Designing a minibinder against a c-type cytochrome

The target is a c-type cytochrome from an unclassified Neptuniibacter, possibly one domain of the full protein.

Target sequence: MKLKMKLPLLVLPLLLGEAVYADSQATYQQKCMACHDNGVAGAPKMTDRGAWTARLAERGIEGLYTSALKGRKAMPPKGACFDCSDEQIKRVVDFMVKGN

Starting binder sequence: DPMQDFLIRFNITLVTVGVSVETKRAILKEAEEKVRQHPSYREPLKVLYTWLLNADIEAMTPELKKLVRESLRKIN

In silico complex, binder last:
């Protein structure tokens, strides 16, 4: 006998949101943390919310996407994640800007 | 993923002002060896080499740029 659980439609969006967040957190930890946790080579630290607010005010979210995708100063293109899609990079930028 | 781990270490080493030229020479030699052993490293490293030579990076002195150009010729 197999027990089947019916998942209501209202719960599904919450599960997708948790999966997207977990994916961005894993990508940050695997690809970005080496520089962004400790401010290596001038990288804005994940914990320095003022640095992210200032950059967002100066360049906007699209400017931050461009910086991450094409590289800027000591940050290489895509943070050296050459197997990351543009969309994955944008999601990680969103994750870092939010400050979770 | 050993390639991603190396690319991150390679980048950090070369762009950090306080890292010695000898240490930077060593990682350039390691990158050349990685390409010889694993041709899949070539294109990602060529992207990083090109970015190092063309971006406005404080740690990239003329001496270091000369070393990077020499190393790039070896991995082409």
């Amino acid at each position: 006998m197999k027990l089947k659980m019916k998942l209501p439609l209202l719960v599904l969006p919450l599960l997708l949101g948790e999966a997207v967040y977990a994916d961005s957190q894993a990508t940050y930890q695997q690809k970005c943390m080496a520089c962004h946790d400790n401010g290596v080579a001038g990288a804005p630290k994940m914990t320095d919310r003022g640095a992210w607010t200032a950059r967002l005010a100066e360049r906007g979210i699209e400017g931050l996407y461009t910086s991450a995708l094409k590289g800027r100063k000591a940050m290489p293109p895509k943070g050296a994640c050459f197997d990351c899609s543009d969309e994955q990079i944008k999601r990680v930028v969103d994750f870092m800007v939010k400050g979770n | 993923d050993p390639m991603q781990d190396f690319l991150i270490r390679f980048n950090i080493t070369l762009v950090t002002v306080g890292v010695s030229v000898e240490t930077k020479r060593a990682i350039l030699k390691e990158a050349e060896e990685k390409v010889r052993q694993h041709p899949s490293y070539r294109e990602p490293l060529k992207v990083l080499y090109t970015w190092l030579l063309n971006a406005d990076i404080e740690a990239m002195t003329p001496e270091l740029k000369k070393l990077v150009r020499e190393s790039l010729r070896k991995i082409n």

All structures here are computer models, and the effects on binding are predicted from them rather than measured.

1. In helix 3 of the binder, V47 rests against the target's F82. What does V47M do? Prediction: computed binding is essentially unchanged. Methionine still meets F82, while the binder's W51 loses its hydrogen bond to the backbone of target K73. A longer, flexible hydrophobic chain seems to fit without adding anything useful. The starting design remains the parent, the best design so far on which the next variant is built.

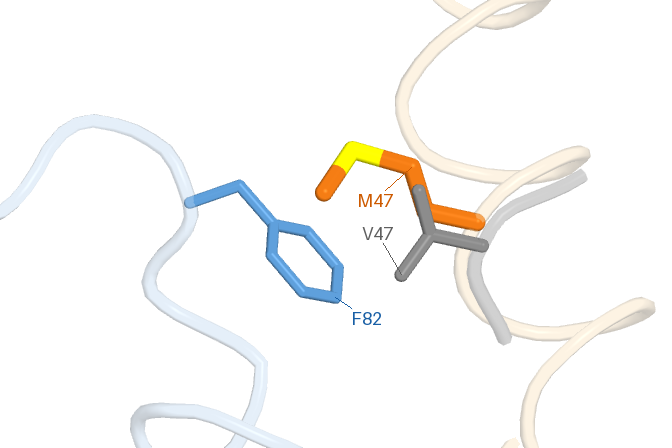
V47M beside target F82, with the old side chain in gray, the new one in orange and the target in blue. In every panel, a dashed line is a polar contact in that particular model; the description keeps to bonds found in a majority of the models.

2. The binder's loop residue D56 only grazes target K73. How does D56A fare? Prediction: it impairs binding. The variant has no reliably modelled pose, so its contacts cannot be interpreted. Aspartate may support the loop's shape or offer a useful charge near the lysine, but both are guesses. D56 stays.

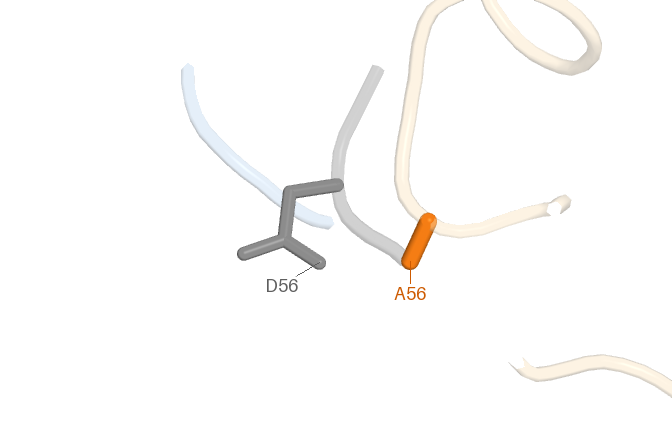
D56A laid onto the parent's pose, with no target residue near enough to draw.

3. W51, in binder helix 3, lies along target residues K73 to P77 and hydrogen-bonds to the K73 backbone. What follows from W51Y? Prediction: affinity is higher. Tyrosine gives up A74 but reaches G71 and R72, and it hydrogen-bonds to the backbone of R72, K73 and M75. Elsewhere, binder N11 gains a hydrogen bond to the target's A74 backbone, and binder I12 leaves A34. A ring with a polar tip plausibly suits this loop's exposed backbone, though the gain may also reflect how the neighbors settle. This variant becomes the parent.

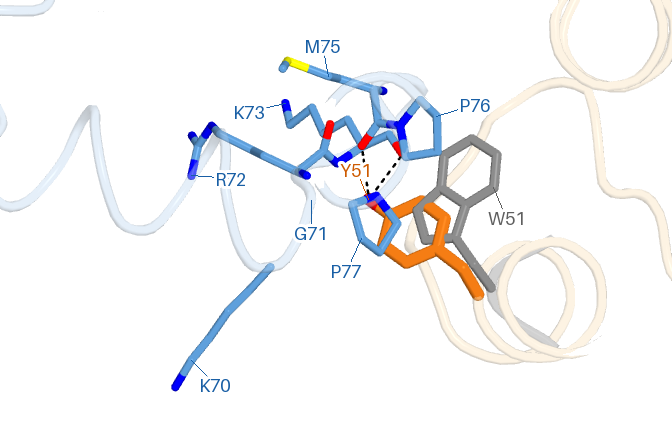
W51Y with target residues K70 to K73 and M75 to P77.

4. In binder helix 1, I12 touches target C35 and V40. What happens when I12R puts a charge there? Prediction: affinity stays about level. Arginine keeps those contacts and adds A34, probably using the hydrocarbon part of its chain. Binder Q4 shifts from target K31 and A80 toward F82 and D83, and binder N11 loses its bond to A74. Gains and losses may cancel, and the parent is kept.

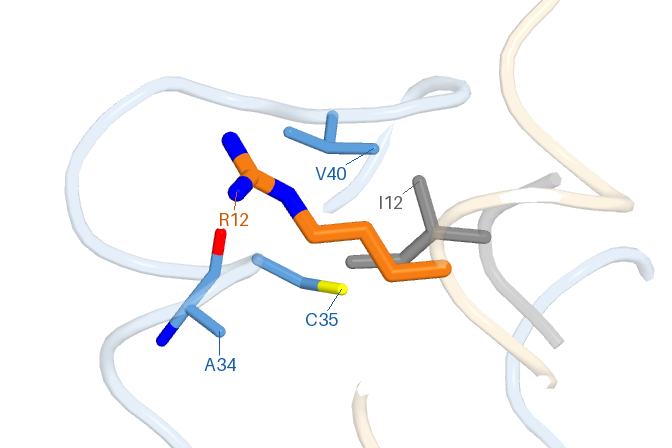
I12R with target A34, C35 and V40.

5. N11, also in binder helix 1, touches target P76 and hydrogen-bonds to the A74 backbone. What is the effect of N11W? Prediction: binding improves greatly. Tryptophan preserves the hydrogen bond and packs against both A74 and P76, while binder L48 picks up target A80. The likely advantage is that an indole combines a broad nonpolar face with an NH donor, covering more of the loop while still satisfying its backbone. N11W is carried forward.

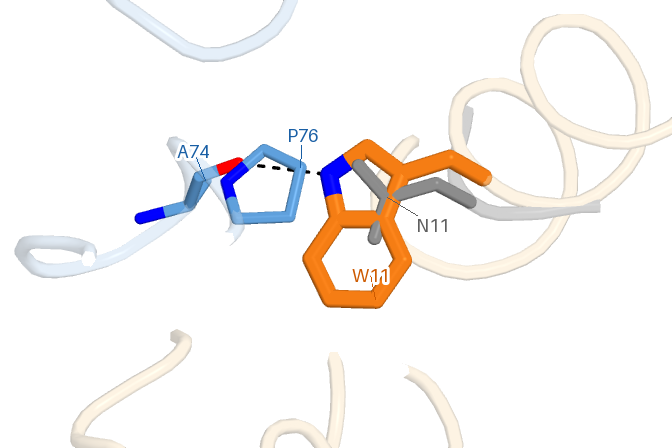
N11W with target A74 and P76.

6. Binder V47 still sits against target F82. How does an aromatic ring, V47F, perform here? Prediction: the change is unfavorable. Phenylalanine touches P77 as well as F82, but binder L48 loses target P76, and binder Y51 stops packing against R72 and K73. Unlike pliable methionine, the rigid ring may push its neighbors in helix 3 out of place. Valine is retained.

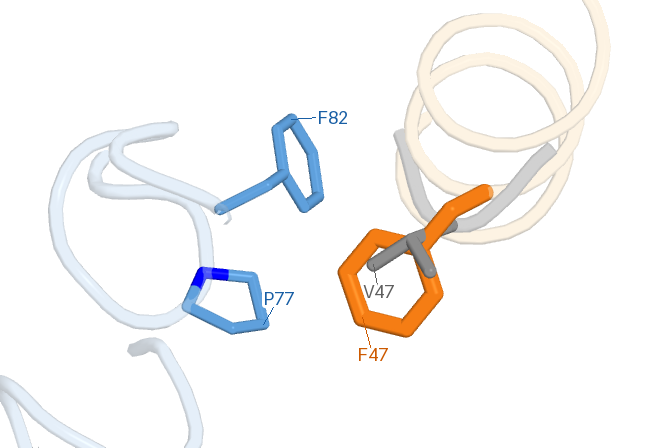
V47F with target P77 and F82.

7. From a binder loop, I57 contacts target K73 and A74. Does I57M make a difference? Prediction: computed binding goes down. Methionine holds on to A74 alone, and binder L48 loses target A80. The compact, branched shape of isoleucine probably fills this spot better, so the parent stands.

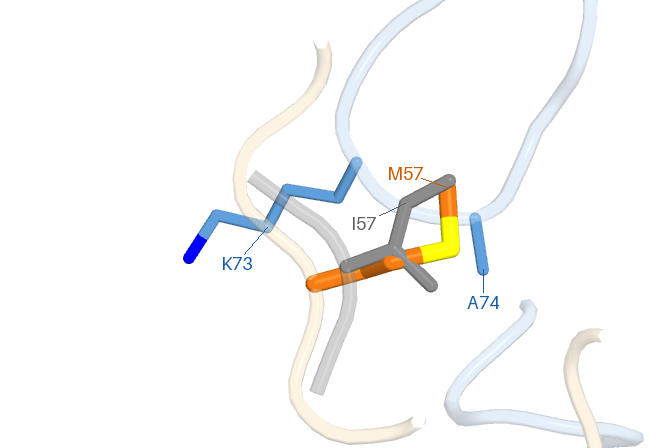
I57M with target K73 and A74.

8. In the parent, binder I12 covers target A34, C35 and V40. What comes of I12F? Prediction: affinity is much lower. Phenylalanine touches only V40, and binder L48 again loses target A80. Since arginine was tolerated, length alone is an unlikely cause; a wide, stiff ring may simply be unable to lie against this patch. The change is dropped.

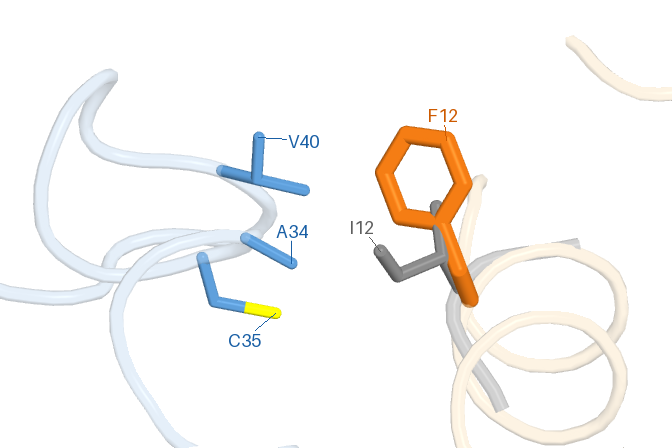
I12F with target A34, C35 and V40.

9. L48, in binder helix 3, packs against target P76, A80 and F82. Where does L48F lead? Prediction: it strongly impairs binding. The ring touches the same residues, but binder Y51 no longer packs against target M75. Binder D1 also moves away from the like charge of target D83, evidently without compensating. Crowding is a plausible cause, although the contacts alone do not explain so large a loss. L48 stays.

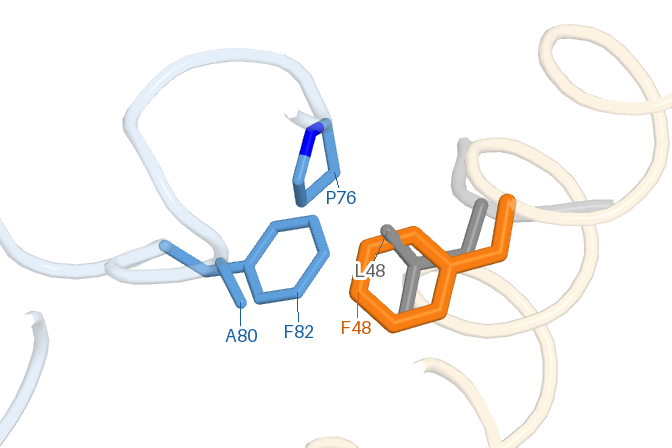
L48F with target P76, A80 and F82.

10. Binder W11 lies on target A74 and P76 and hydrogen-bonds to the A74 backbone. What does a different aromatic, W11F, bring? Prediction: computed binding falls sharply. Phenylalanine keeps the packing partners but has no side-chain donor, and the hydrogen bond disappears. Binder L48 also loses target P76 and A80. Taken with the asparagine result, this suggests that the site rewards a large surface and a donor together. The parent keeps W11.

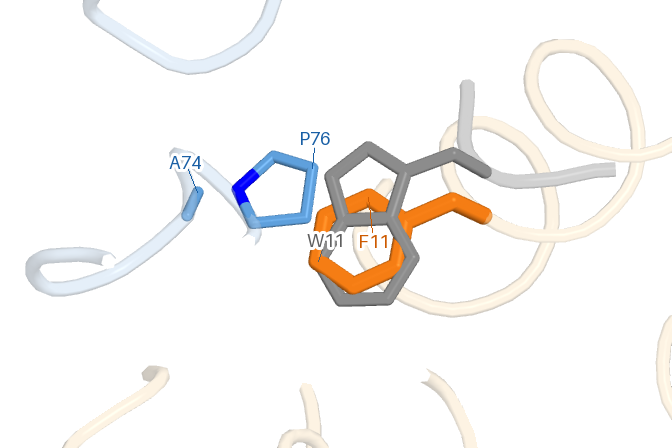
W11F with target A74 and P76.

11. The binder's loop residue A55 makes only glancing contact with target K73. How does A55D play out? Prediction: the change is unfavorable. Aspartate remains at the fringe of K73 and forms no salt bridge. The contacts offer no clear explanation, though a new negative charge beside the binder's own D56 could be costly. Alanine is kept.

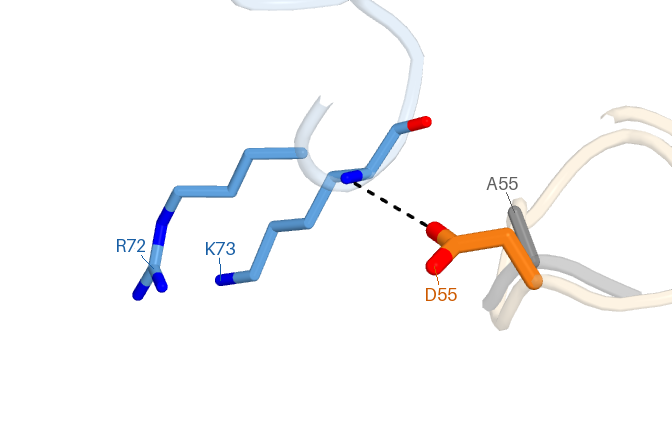
A55D with target R72 and K73.

12. Binder Y51 packs along target G71 to K73 and M75 to P77, hydrogen-bonding to the backbone of R72, K73 and M75. What is the result of Y51H? Prediction: binding is much the same. Histidine keeps the bonds to K73 and M75 and packs on G71, R72, P76 and P77. The R72 bond is lost, binder A55 gains target K73, and binder L48 loses P76. A smaller polar ring apparently does the essential job, but with no clear gain, Y51 remains.

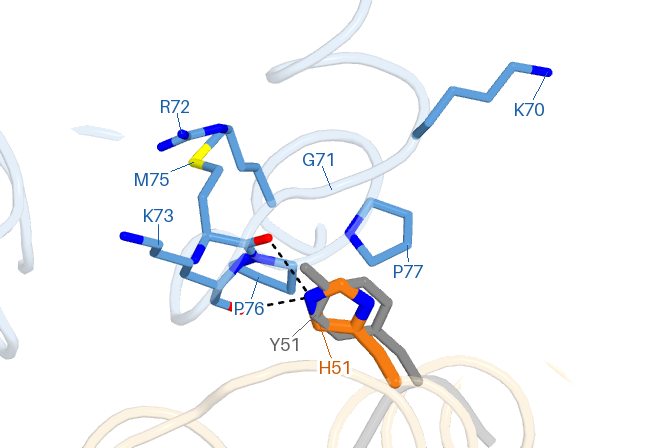
Y51H with target residues K70 to K73 and M75 to P77.

13. Near the start of binder helix 1, Q4 packs against target K31 and hydrogen-bonds to both that residue and the A80 backbone. What does Q4F do? Prediction: affinity is far higher. Phenylalanine gives up the hydrogen bonds and packs against K31, A80 and C81, while binder L48 loses A80. Burying a ring against the lysine's hydrocarbon stem and these small residues is probably worth more than polar bonds that water can replace. This variant is the new parent.

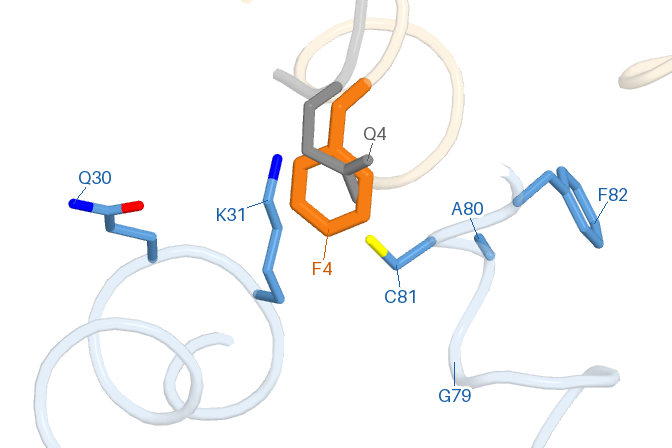
Q4F with target Q30, K31 and G79 to F82.

14. Further along binder helix 1, V15 touches target A41 and A74. How does the same kind of substitution, V15F, turn out? Prediction: it impairs binding. The ring finds no new partners, and binder L48 loses target P76. The space by the two alanines seems better matched to a small side chain, and V15 is retained.

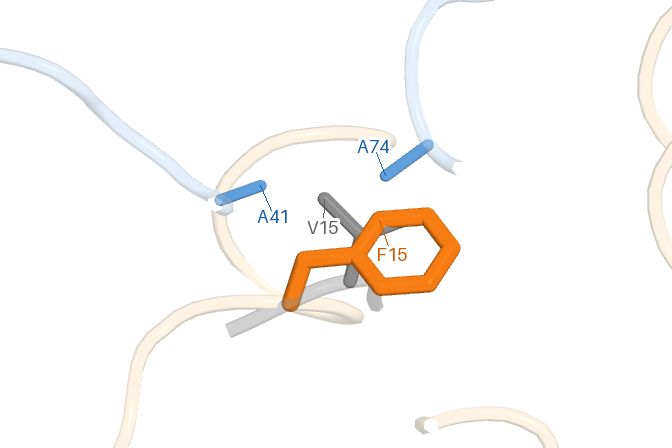
V15F with target A41 and A74.

15. Binder Y51 still bonds to the backbone of target R72, K73 and M75, now in a parent carrying Q4F+N11W. What happens on restoring the original residue with Y51W? Prediction: computed binding hardly moves. Tryptophan bonds to the K73 and M75 backbone and packs on G71, R72, P76 and P77, while binder L48 regains target A80. The starting tryptophan lacked the M75 bond, so tyrosine's earlier advantage seems to depend on the surrounding residues. The parent is unchanged.

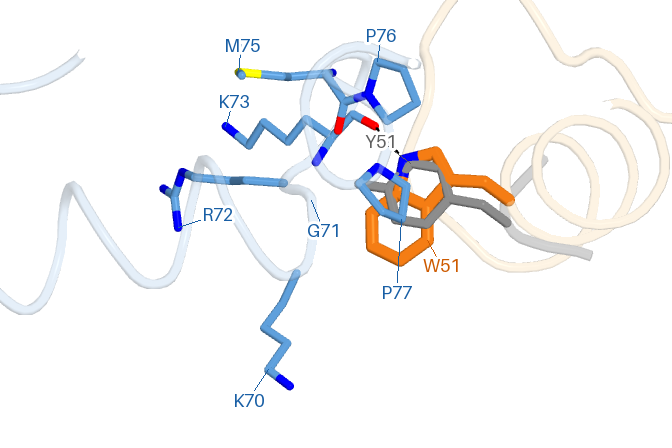
Y51W with target residues K70 to K73 and M75 to P77.

16. Binder L48 now contacts target P76 and F82. What does L48Y, a ring with a hydroxyl, produce? Prediction: the change is highly unfavorable. Tyrosine packs on P76, P77 and A80 and hydrogen-bonds to the P77 backbone, but it leaves F82. Binder L7 and V47 lose F82 too, and binder V15 loses target A41. As with phenylalanine, the ring is probably too bulky, and here a new hydrogen bond comes at the price of the hydrophobic cluster around F82. Leucine stays.

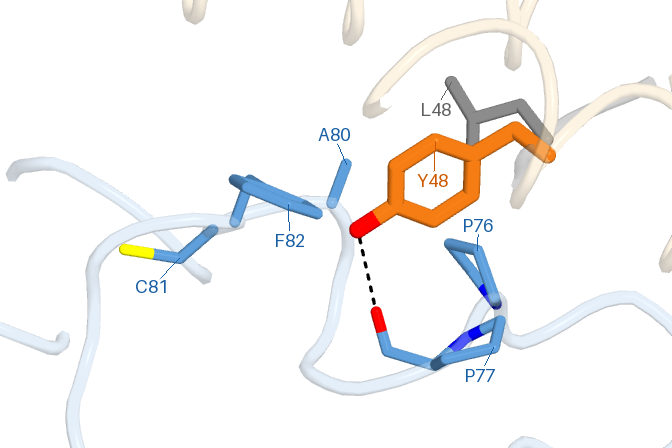
L48Y with target P76, P77 and A80 to F82.

17. Binder Y51 retains its packing and backbone bonds along the target's G71 to P77 loop. How does Y51H fare with F4 now in the binder? Prediction: affinity is about equal to the parent's. Histidine bonds to the K73 and M75 backbone and packs on G71, R72 and P77. Binder V47 gains target P77 and binder A55 gains K73, while binder L48 loses P76. The preserved backbone bonds may again account for the tolerance, and Y51 is kept.

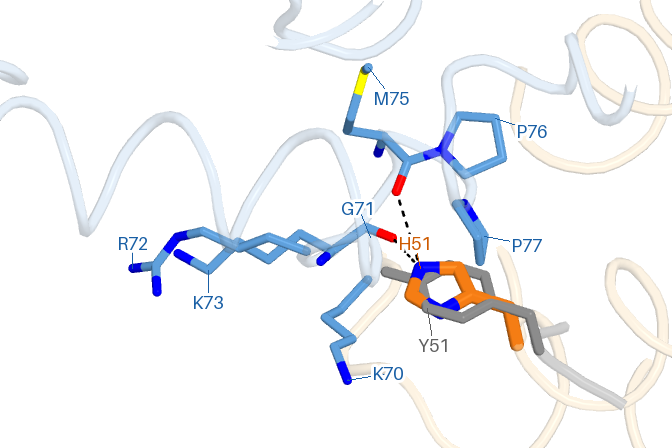
Y51H in the F4 parent, with target residues K70 to K73 and M75 to P77.

The best design overall is variant 13, which carries Q4F+N11W+W51Y. Its interface is modelled with confidence, and its predicted affinity is far higher than that of the starting design.

Final binder sequence: DPMFDFLIRFWITLVTVGVSVETKRAILKEAEEKVRQHPSYREPLKVLYTYLLNADIEAMTPELKKLVRESLRKIN

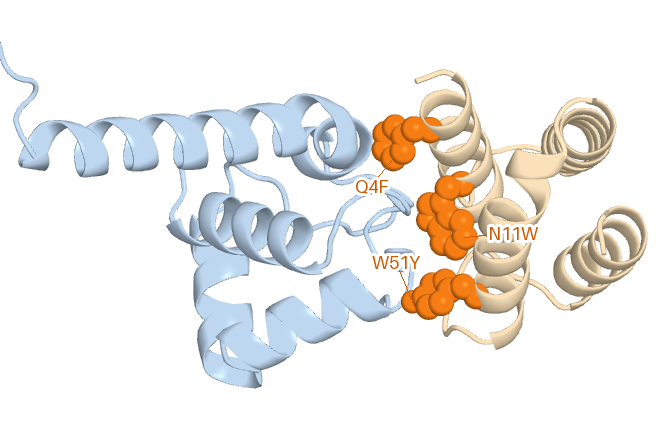
The final complex, with the target in pale blue, the binder in pale orange and the side chains changed by Q4F+N11W+W51Y as orange spheres.

For this target, the predictions favor aromatic side chains at binder positions 4, 11 and 51. Position 4 benefits from phenylalanine against target K31, A80 and C81. Position 11 favors tryptophan, which both covers target A74 and P76 and bonds to the A74 backbone. Position 51 suits a ring able to hydrogen-bond to the backbone at target K73 and M75: tyrosine is the one retained, but histidine and tryptophan do about as well once W11 is present.

Around these, the predictions favor aliphatic side chains: binder V47 and L48 at target F82, I12 at C35 and V40, V15 at A41 and A74, and I57 at K73 and A74. Binder L7 and P44 also pack on F82, though neither is varied here. Methionine at 47 and arginine at 12 are tolerated without gain. The changes to avoid, by these predictions, are aromatic rings at 15 and 47 and especially at 12 and 48, phenylalanine in place of W11, and the loop changes A55D, I57M and, with less certainty, D56A.